Target: HTH cro/C1-type domain-containing protein, from Desulfuromonas.
Target sequence: MSTITGEDRMSHGNNQKTPLQKLLSLRDLSVSQIANATGLGYHAIQKTIKQQRCRPETRQAIAQFLGLPYDHLWGDCANEHLNRLIRQEIEKHTACHQQSLRAAYLPEDN
Starting antibody Fv, with heavy chain (HC) and light chain (LC) each numbered sequentially: VH: EVQLQQSGTVLARPGTSVKMSCKASGYTLFSGFIHWVKQRPGQGLEWIGSIFTTTGKTNYKQKFKGKAKLTAVTSASTAYMEVNSLTNEDSAVYYCTRFGIFYGSDYWGQGTLVTVSA VL: DIQMTQTTSSLSASLGDRVTIGCRASQDIKKKLNWYQQKPDGAVRLLIYYSSRLASGVPSRFSGSGSGTHFSLTISNLEQEDIGTYFCHQLYNNPNTFGSGTKLEIK

Modelled complex:
């Protein structure tokens, strides 16, 4: 069992989306759509996407919904895999929108 | 190599039921959505419904609610579709498939031909 | 329900040609559209997903484009193996729906 500490909540929840939340937003996917398709509860999915709970069965269902390997979402290199996918999604937009999207979703670089 | 193996041709009489199977070659291919698609002779493709095998949640196109029943047996990596009250309109090839908007690959079974005749 | 329209039902072209197959949705589906090839024997495979992404193992001579309501599949440098019927497929809303198909024949 993992305990969500106040430090984790403050570092992750203070005005920033997780890489998975960013990918879902860029793909126009809502928590409600995932819940309806999988049969899982809305709040369980939401907390799992925000990394406030780490139930393996919910994590597995989200991975299966997205068609991505479990370790690409929740493993040691998940941020690397997710940021690669985010860059790929941004590249599907027009050039004039790409810079603002990179600033919003990939603020760590140029 | 076949990765979604469907059951064989069915010759059925009107008013009966048919249950067809779709066996995935492994748990990874089975896990997630399995969709079923109908194709009448010389016609296009029509989605019937899906089952999310992890939870058993089903979704059906409205016209197939009560007509088709989707189930899955995880230990056998097999999904099933039962079509009841058969009529000539049910004569078709039925495909099981794993598709979705975010998958870079998909898999389709070879199809199960169902022929309904008196 | 979202209707997917492929106005060209059949198309005949020569080896090496470039062809474009169109697909129109009855409402905005963003980029939630796939392209499939059905071979004459009935086998179906994914070519393009999410409007423009090349599926695994599919030759780069296939490409897709579009967003909203208008989409196209382009096949460059036609080969004999490209014979078949091409379907667009929207996954924006259930019931997800297919276009009526465009049959491609090689002269």
């Amino acid at each position: 069992m993992s305990t969500i500490t106040g430090e984790d909540r403050m570092s992750h929840g203070n005005n920033q989306k997780t890489p998975l939340q960013k990918l879902l937003s860029l793909r126009d996917l809502s928590v409600s759509q995932i819940a309806n398709a999988t049969g899982l509860g809305y709040h369980a999915i939401q907390k799992t996407i925000k990394q406030q709970r780490c139930r393996p069965e919910t994590r597995q269902a989200i991975a299966q919904f997205l068609g991505l390997p479990y370790d690409h979402l929740w493993g040691d290199c998940a941020n690397e895999h997710l940021n690669r996918l985010i860059r790929q999604e941004i590249e599907k937009h027009t050039a004039c929108h790409q810079q603002s999207l990179r600033a919003a979703y990939l603020p760590e670089d140029n | 190599e076949v990765q979604l193996q469907q059951s064989g041709t069915v010759l059925a009489r009107p008013g009966t039921s048919v249950k067809m199977s779709c066996k995935a070659s492994g748990y990874t291919l089975f896990s997630g959505f399995i969709h079923w698609v109908k194709q009448r002779p010389g016609q296009g493709l029509e989605w019937i419904g899906s089952i999310f095998t992890t939870t058993g949640k089903t979704n059906y196109k409205q016209k197939f609610k009560g007509k088709a029943k989707l189930t899955a047996v995880t230990s056998a990596s097999t999904a099933y579709m039962e079509v009841n009250s058969l009529t000539n309109e049910d004569s078709a090839v039925y495909y099981c498939t794993r598709f979705g908007i975010f998958y870079g690959s998909d898999y389709w079974g070879q199809g199960t031909l169902v022929t309904v005749s008196a | 329900d979202i209707q997917m329209t492929q106005t060209t039902s059949s198309l005949s072209a020569s080896l090496g040609d470039r062809v474009t197959i169109g697909c129109r949705a009855s409402q905005d589906i963003k980029k939630k559209l796939n392209w499939y090839q059905q071979k004459p024997d009935g086998a179906v495979r994914l070519l393009i997903y999410y409007s423009s992404r090349l599926a695994s193992g599919v030759p780069s001579r296939f490409s897709g484009s579009g967003s909203g309501t208008h989409f196209s599949l382009t096949i460059s440098n036609l080969e004999q193996e490209d014979i078949g019927t091409y379907f667009c497929h929207q996954l924006y809303n259930n019931p997800n729906t297919f276009g009526s198909g465009t049959k491609l024949e090689i002269k």
Every structure and outcome here is computed, inferred by comparing a prediction model's confidence in each interface, and nothing has been measured.

What happens when the bulky aromatic at the edge of CDR-H1 becomes small and polar, HC F30->T?
Result: The modelled interaction is essentially unchanged, so the starting design stays the best design so far. F30 has no steady target contact. T30 gains a backbone H-bond to target Q64, but neighbouring HC S31 no longer packs against that residue. One contact probably offsets the other.

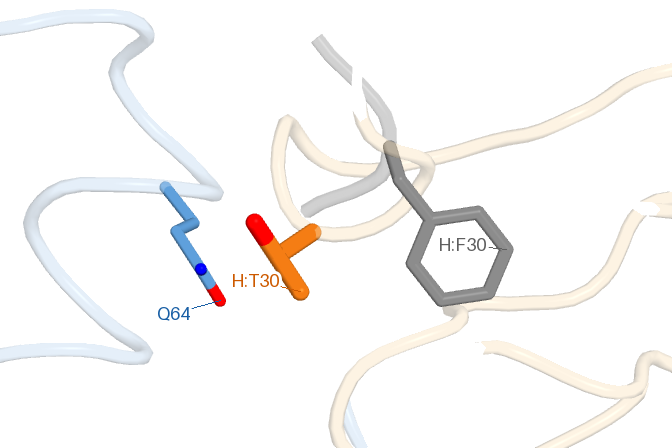
Close-up of HC F30->T, with the old side chain gray, the new one orange and target Q64 blue. Only one of the repeated predictions is pictured each time, with dashes for its possible hydrogen bonds; the discussion ignores those that don't recur across predictions.

In a triple variant, HC T53->P (CDR-H2) / HC Y103->L (CDR-H3) / LC K32->W (CDR-L1), can the interface absorb a rigid residue and two side-chain swaps?
Result: It is predicted to bind far more weakly, and the starting design is kept. Y103 had H-bonded to the backbone of target F65 and packed on L66 and G67, while LC K32 had H-bonded to the backbone of D28. Leucine cannot make the tyrosine's side-chain H-bond, and tryptophan has no positive charge. The variant has no reliable modelled pose, so the blame cannot be divided.

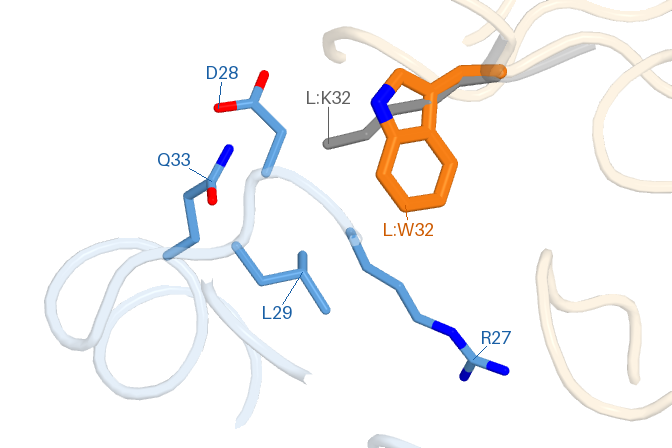
Close-up of LC K32->W, laid onto the earlier design's pose, with target R27, D28, L29 and Q33.

What if two heavy-chain aromatics turn polar while a light-chain lysine becomes arginine: HC F52->E (CDR-H2) / HC F102->Q (CDR-H3) / LC K31->R (CDR-L1)?
Result: The modelled interaction gets far weaker, and the best design so far does not change. F52 had packed on target T38, A61, Q64 and F65, and F102 on R27 and L29. Placing polar groups in these contacts probably costs nonpolar packing, though no dependable pose shows what replaces it. LC K31->R keeps its charge, but its own effect cannot be separated.

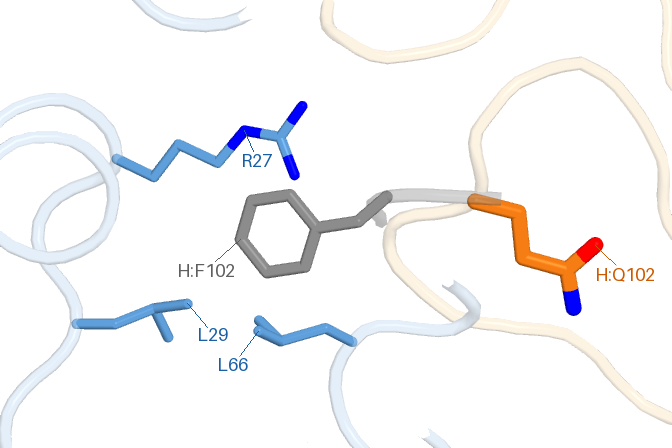
Close-up of HC F102->Q, laid onto the earlier design's pose, with target R27, L29 and L66.

Are gentler changes to the aromatics tolerated, as in HC F33->Y (CDR-H1) / HC F52->Y (CDR-H2) / HC F102->A (CDR-H3)?
Result: No; this variant too is predicted to bind far more weakly, and the starting design remains in place. F33 had packed on target A37 and F65, next to the surface covered by F52. Each tyrosine adds a polar hydroxyl, and alanine removes most of F102's bulk. Any of these could hurt, but the model offers no trustworthy pose and the three were not tried separately.

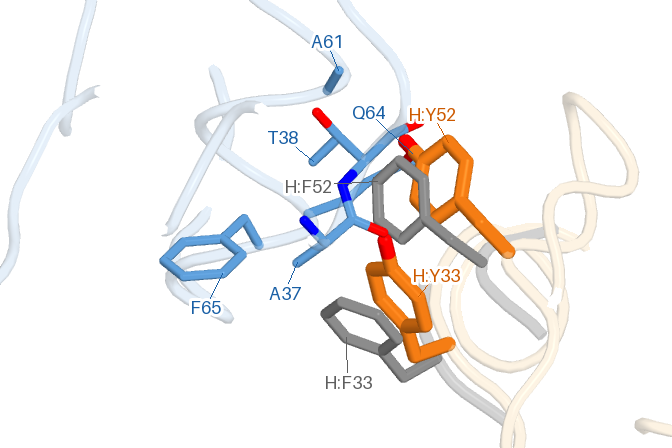
Close-up of HC F52->Y and HC F33->Y, laid onto the earlier design's pose, with target A37, T38, A61, Q64 and F65.

Could a CDR-H2 residue that lies away from the target still matter, as in HC T58->I?
Result: It is predicted to bind more tightly and becomes the best design so far. Neither T58 nor I58 has a steady target contact. The one recorded gain is elsewhere, an H-bond from HC Y27 to target Q64. The contacts do not show how the mutation produces it.

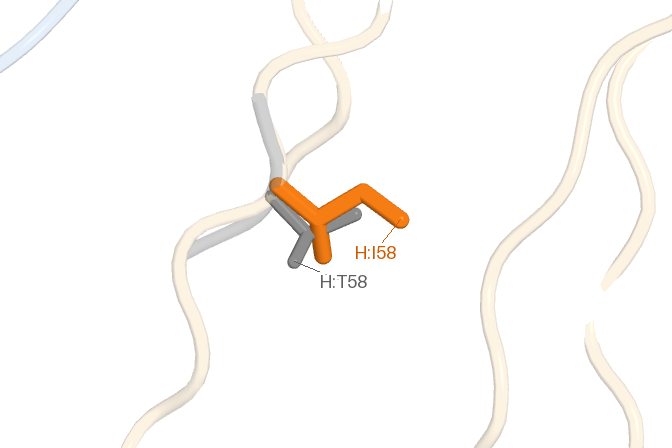
Close-up of HC T58->I, where no target residue is close enough to be drawn.

With I58 carried forward, what follows from HC F52->M (CDR-H2) / HC R98->Q (CDR-H3) / LC K30->R (CDR-L1)?
Result: The predicted binding stays about level, so the I58 design is retained. M52 keeps packing on target A61 and Q64 but loses T38 and F65. LC R30 forms a salt bridge with D28, which K30 had only grazed, as expected from opposite charges. The pose also shifts: HC F33 trades A37 for T38 and Q64, HC N59 gains an H-bond to the backbone of A37, and the Y27 and S31 contacts with Q64 disappear. Gains and losses seem to balance.

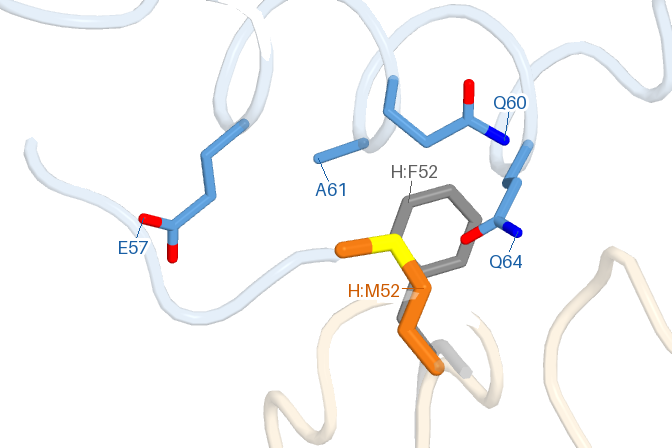
Close-up of HC F52->M, with the old binder laid onto the new pose and target E57, Q60, A61 and Q64 drawn.

What does a polar-to-nonpolar swap in CDR-L3 do, LC N94->V?
Result: The modelled interaction gets stronger, and this variant becomes the best design so far. Residue 94 has no steady target contact before or after. Nearby, LC Y92 gains a backbone H-bond to target Q33, while HC I101 loses its backbone H-bond to R27 and HC F102 loses packing on L23 and L66. This mixed tally does not explain the improvement.

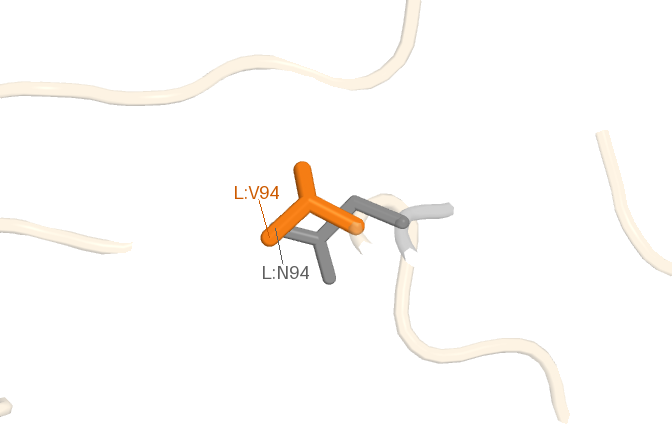
Close-up of LC N94->V, where no target residue is close enough to be drawn.

Now building on V94, how does the design respond to HC F30->T / HC S31->Q, both in CDR-H1, with LC K31->R in CDR-L1?
Result: There is no clear change in predicted binding, and the V94 design is kept. Position 30 again makes no steady contact. S31 had packed on target Q64, which Q31 only brushes, and LC R31 comes just within reach of H93. The modest contact changes are consistent with the flat outcome.

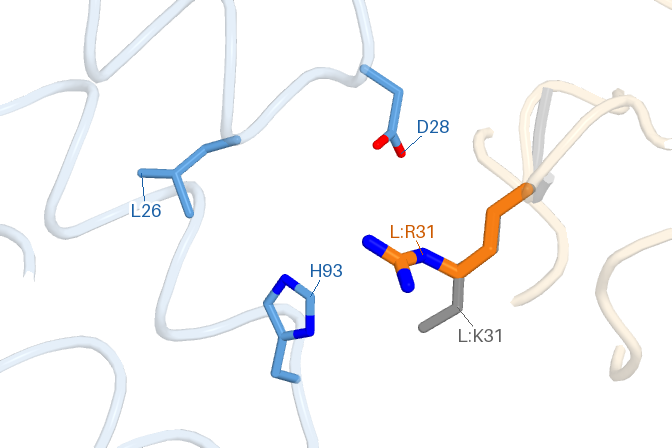
Close-up of LC K31->R, with target L26, D28 and H93.

Can three contact residues change together, HC S31->T (CDR-H1) / HC F52->Y (CDR-H2) / LC Y50->T (CDR-L2)?
Result: The variant is predicted to bind far more weakly and is not carried forward. Before the change, S31 packs on target Q64, F52 packs on T38, A61, Q64 and F65, and LC Y50 H-bonds to D28. Threonine is much smaller than tyrosine and may not span the same distance. With no credible pose for the variant, the fault cannot be assigned.

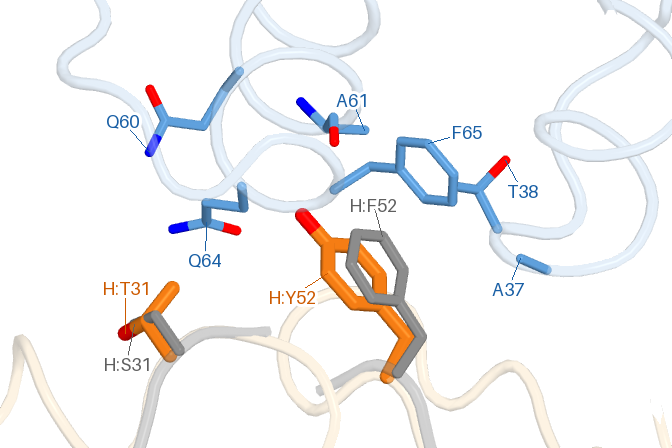
Close-up of HC F52->Y and HC S31->T, laid onto the earlier design's pose, with target A37, T38, Q60, A61, Q64 and F65.

What does proline alone do in CDR-H2, HC T53->P?
Result: The modelled interaction gets far weaker, and the V94 design stays. Residue 53 does not steadily touch the target in either form. However, HC N59 loses its H-bond to the backbone of target N36, while HC T55 gains packing on L40. Proline restricts the backbone, so it may disturb the loop that holds these neighbours.

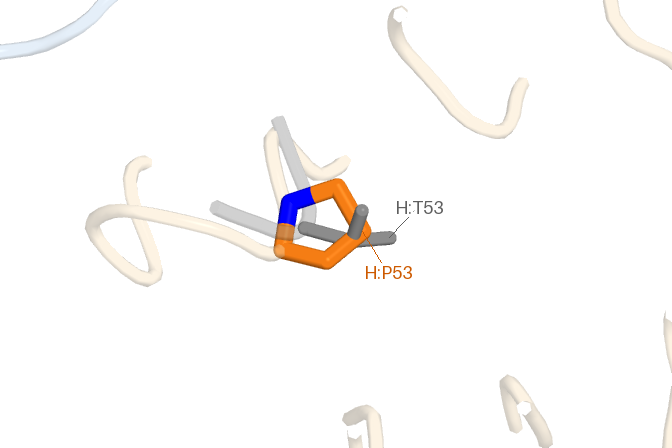
Close-up of HC T53->P, where no target residue is close enough to be drawn.

How does the interface take HC T54->L (CDR-H2) / LC K32->Y (CDR-L1) / LC N93->D (CDR-L3)?
Result: It is predicted to bind more weakly, so the best design so far is unchanged. L54 still packs on target A61 and Q64 and adds Q60, but it cannot keep T54's H-bond to Q64. LC Y32 gives up K32's contacts with D28 for others on R27 and L29, and HC F52 loses F65. The lost charge near D28 is one plausible cost, not an isolated one.

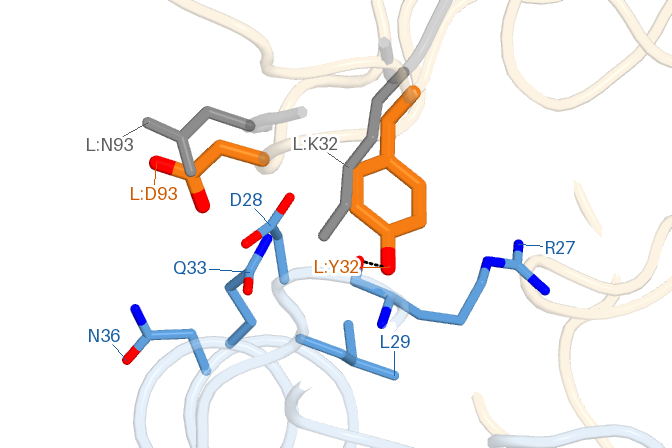
Close-up of LC K32->Y and LC N93->D, with target R27, D28, L29, Q33 and N36.

What comes of HC S31->M / HC F33->Y in CDR-H1, joined by LC Y92->P in CDR-L3?
Result: Predicted binding drops sharply, and the V94 design holds its place. S31 had packed on target Q64 and F33 on A37 and F65, while LC Y92 had used its backbone to H-bond to Q33. Proline lacks the backbone N-H of other residues, which limits its H-bonding. The model gives no firm pose, so this remains only one candidate cause.

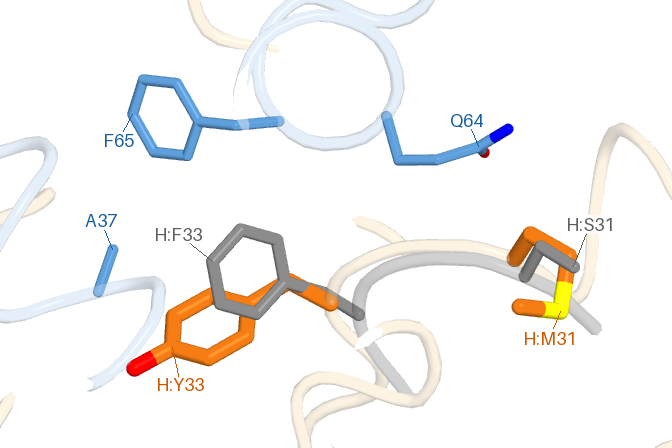
Close-up of HC F33->Y and HC S31->M, with target A37, Q64 and F65.

Tested alone, can an aromatic replace the CDR-L1 lysine, LC K32->F?
Result: The variant is predicted to bind more weakly and is set aside. F32 still packs on target D28 and adds L29, but it loses K32's H-bonds to the backbones of R27 and D28. Phenylalanine has neither charge nor H-bonding groups in its side chain, a likely disadvantage beside acidic D28.

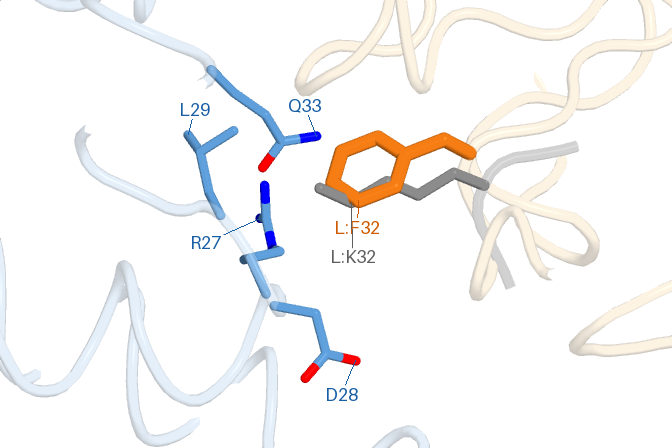
Close-up of LC K32->F, with target R27, D28, L29 and Q33.

What if the same position keeps its positive charge, LC K32->R?
Result: The modelled interaction is about as strong as before, and K32 stays in the best design so far. R32 exchanges the contacts with target R27 and D28 for an H-bond to Q33. Elsewhere, HC T55 packs on L40, HC I101 regains a backbone H-bond to R27 and HC F102 packs on L23. Arginine seems an adequate stand-in, as its shared charge suggests.

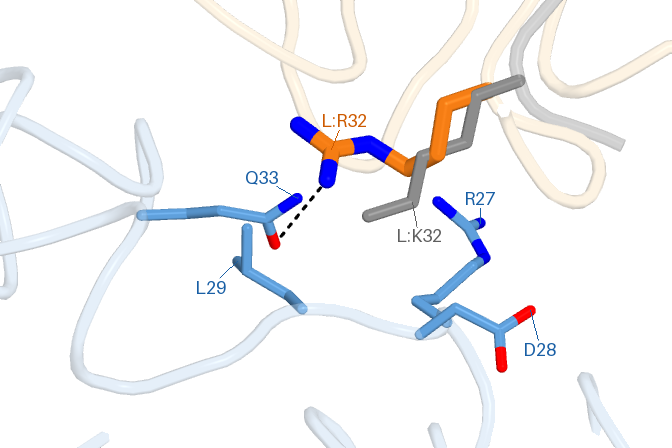
Close-up of LC K32->R as a single mutation, with target R27, D28, L29 and Q33.

Does that arginine fare differently in company, as HC F30->T (CDR-H1) / HC G100->L (CDR-H3) / LC K32->R (CDR-L1)?
Result: This combination is predicted to bind more tightly and becomes the best design so far. R32 packs on target D28 and L29 and H-bonds to Q33. HC I101 gains a backbone H-bond to R27, and HC F102 packs on L23 and L68. T30 and L100 make no steady contact. LC K32->R alone was neutral, but HC G100->L was never isolated, so the credit belongs to the set.

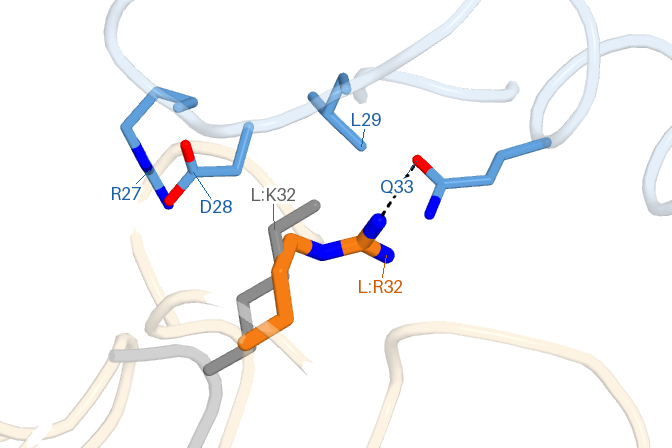
Close-up of LC K32->R in the triple variant, with target R27, D28, L29 and Q33.

On this new background, what do HC S31->Q (CDR-H1) / HC T53->P (CDR-H2) / LC K31->R (CDR-L1) do together?
Result: Predicted binding is roughly unchanged, and the previous triple variant remains the best. Q31 only skims target Q64, where S31 had packed, but HC G32 gains a backbone-to-backbone H-bond with Q64. P53 touches nothing steadily, and LC residue 31 stays at the margin of D28. Proline's large penalty when tested alone does not reappear, so its effect seems to depend on context.

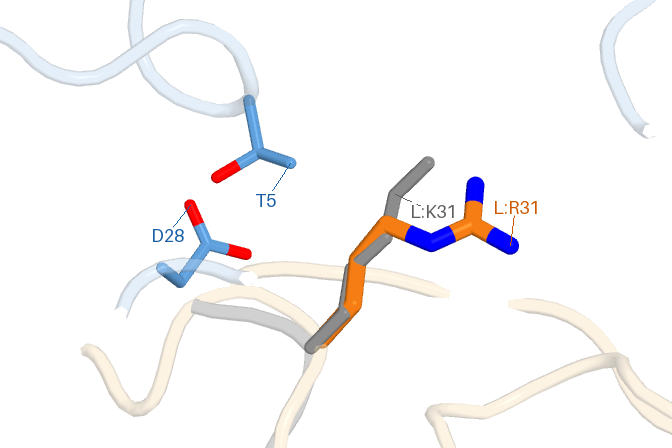
Close-up of LC K31->R, with target T5 and D28.

Can the charged side chains at two positions give way to aromatics, in HC K57->F (CDR-H2) / LC R32->F (CDR-L1) / LC N93->S (CDR-L3)?
Result: The modelled interaction gets far weaker, and the best design so far stands. K57 had packed on target T38 and G39, and LC R32 had packed on D28 and L29 while H-bonding to Q33. Losing R32's charge and H-bond probably contributes, in line with the earlier LC K32->F result. No reliable pose emerges, and the share due to K57 is unknown.

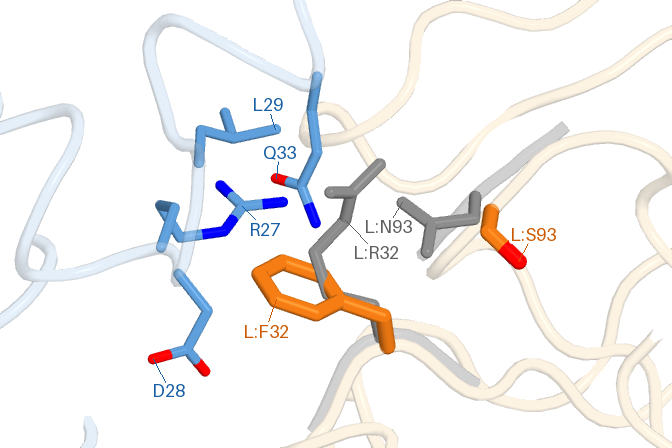
Close-up of LC R32->F and LC N93->S, laid onto the earlier design's pose, with target R27, D28, L29 and Q33.

What does reversing a charge in CDR-L1 do, LC K30->E?
Result: It is predicted to bind far more weakly, so it is not adopted. K30 packs on target D28, whereas E30 barely reaches it. Two negative charges there should repel. LC R32 gains an H-bond to the backbone of D28 and HC F102 gains L29, but HC I101 loses its backbone H-bond to R27 and F102 loses L23 and L68.

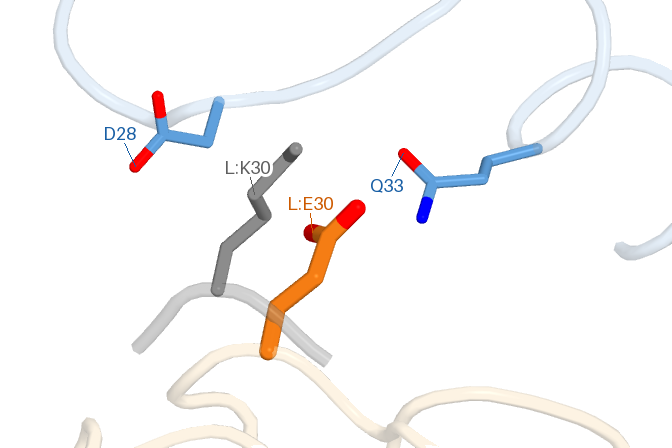
Close-up of LC K30->E, with target D28 and Q33.

The overall best is therefore the design carrying HC F30->T / HC T58->I / HC G100->L / LC K32->R / LC N94->V. It is predicted to bind far more tightly than the start, although confidence in its modelled interface is only moderate.
Final design: VH: EVQLQQSGTVLARPGTSVKMSCKASGYTLTSGFIHWVKQRPGQGLEWIGSIFTTTGKINYKQKFKGKAKLTAVTSASTAYMEVNSLTNEDSAVYYCTRFLIFYGSDYWGQGTLVTVSA VL: DIQMTQTTSSLSASLGDRVTIGCRASQDIKKRLNWYQQKPDGAVRLLIYYSSRLASGVPSRFSGSGSGTHFSLTISNLEQEDIGTYFCHQLYNVPNTFGSGTKLEIK

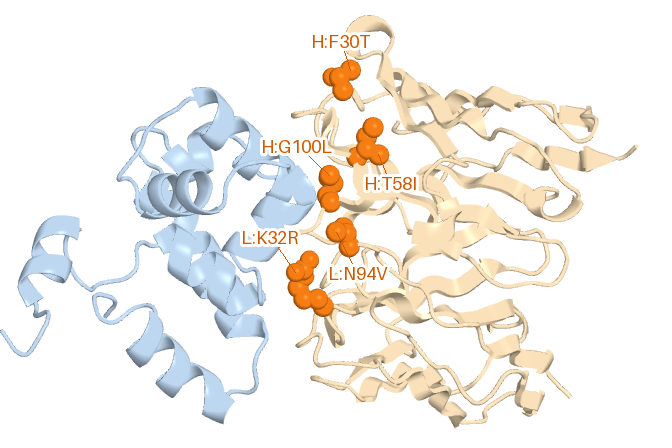
The whole final complex, with the target pale blue, the binder pale orange and the side chains that differ from the start shown as orange spheres.

What does this target want from a binder? The predictions favor a nonpolar heavy-chain core. HC F33 and F52 cover target A37, T38, A61, Q64 and F65, while HC F102 reaches L23, R27, L68 and L85. Keep large nonpolar side chains here: every variant that made one of these residues polar, or shrank F102 to alanine, fared far worse, though always alongside other mutations. Methionine at HC 52 was tolerated within a neutral trio, so that position may not strictly need an aromatic.

Around target D28, the predictions favor positive charge. LC K30 should not become acidic, and LC 32 suits lysine or arginine; phenylalanine there was worse even alone. LC Y50 and Y92 also contact this side of the target, but their replacements were tested only in groups, so keeping them is a cautious choice. The same caution applies to HC K57 and Y103.

Treat HC T53->P warily, since it was harmful alone yet neutral in a later combination. Finally, residues without direct contact deserve attention: HC T58->I and LC N94->V each improved the prediction alone, for reasons the contacts leave open.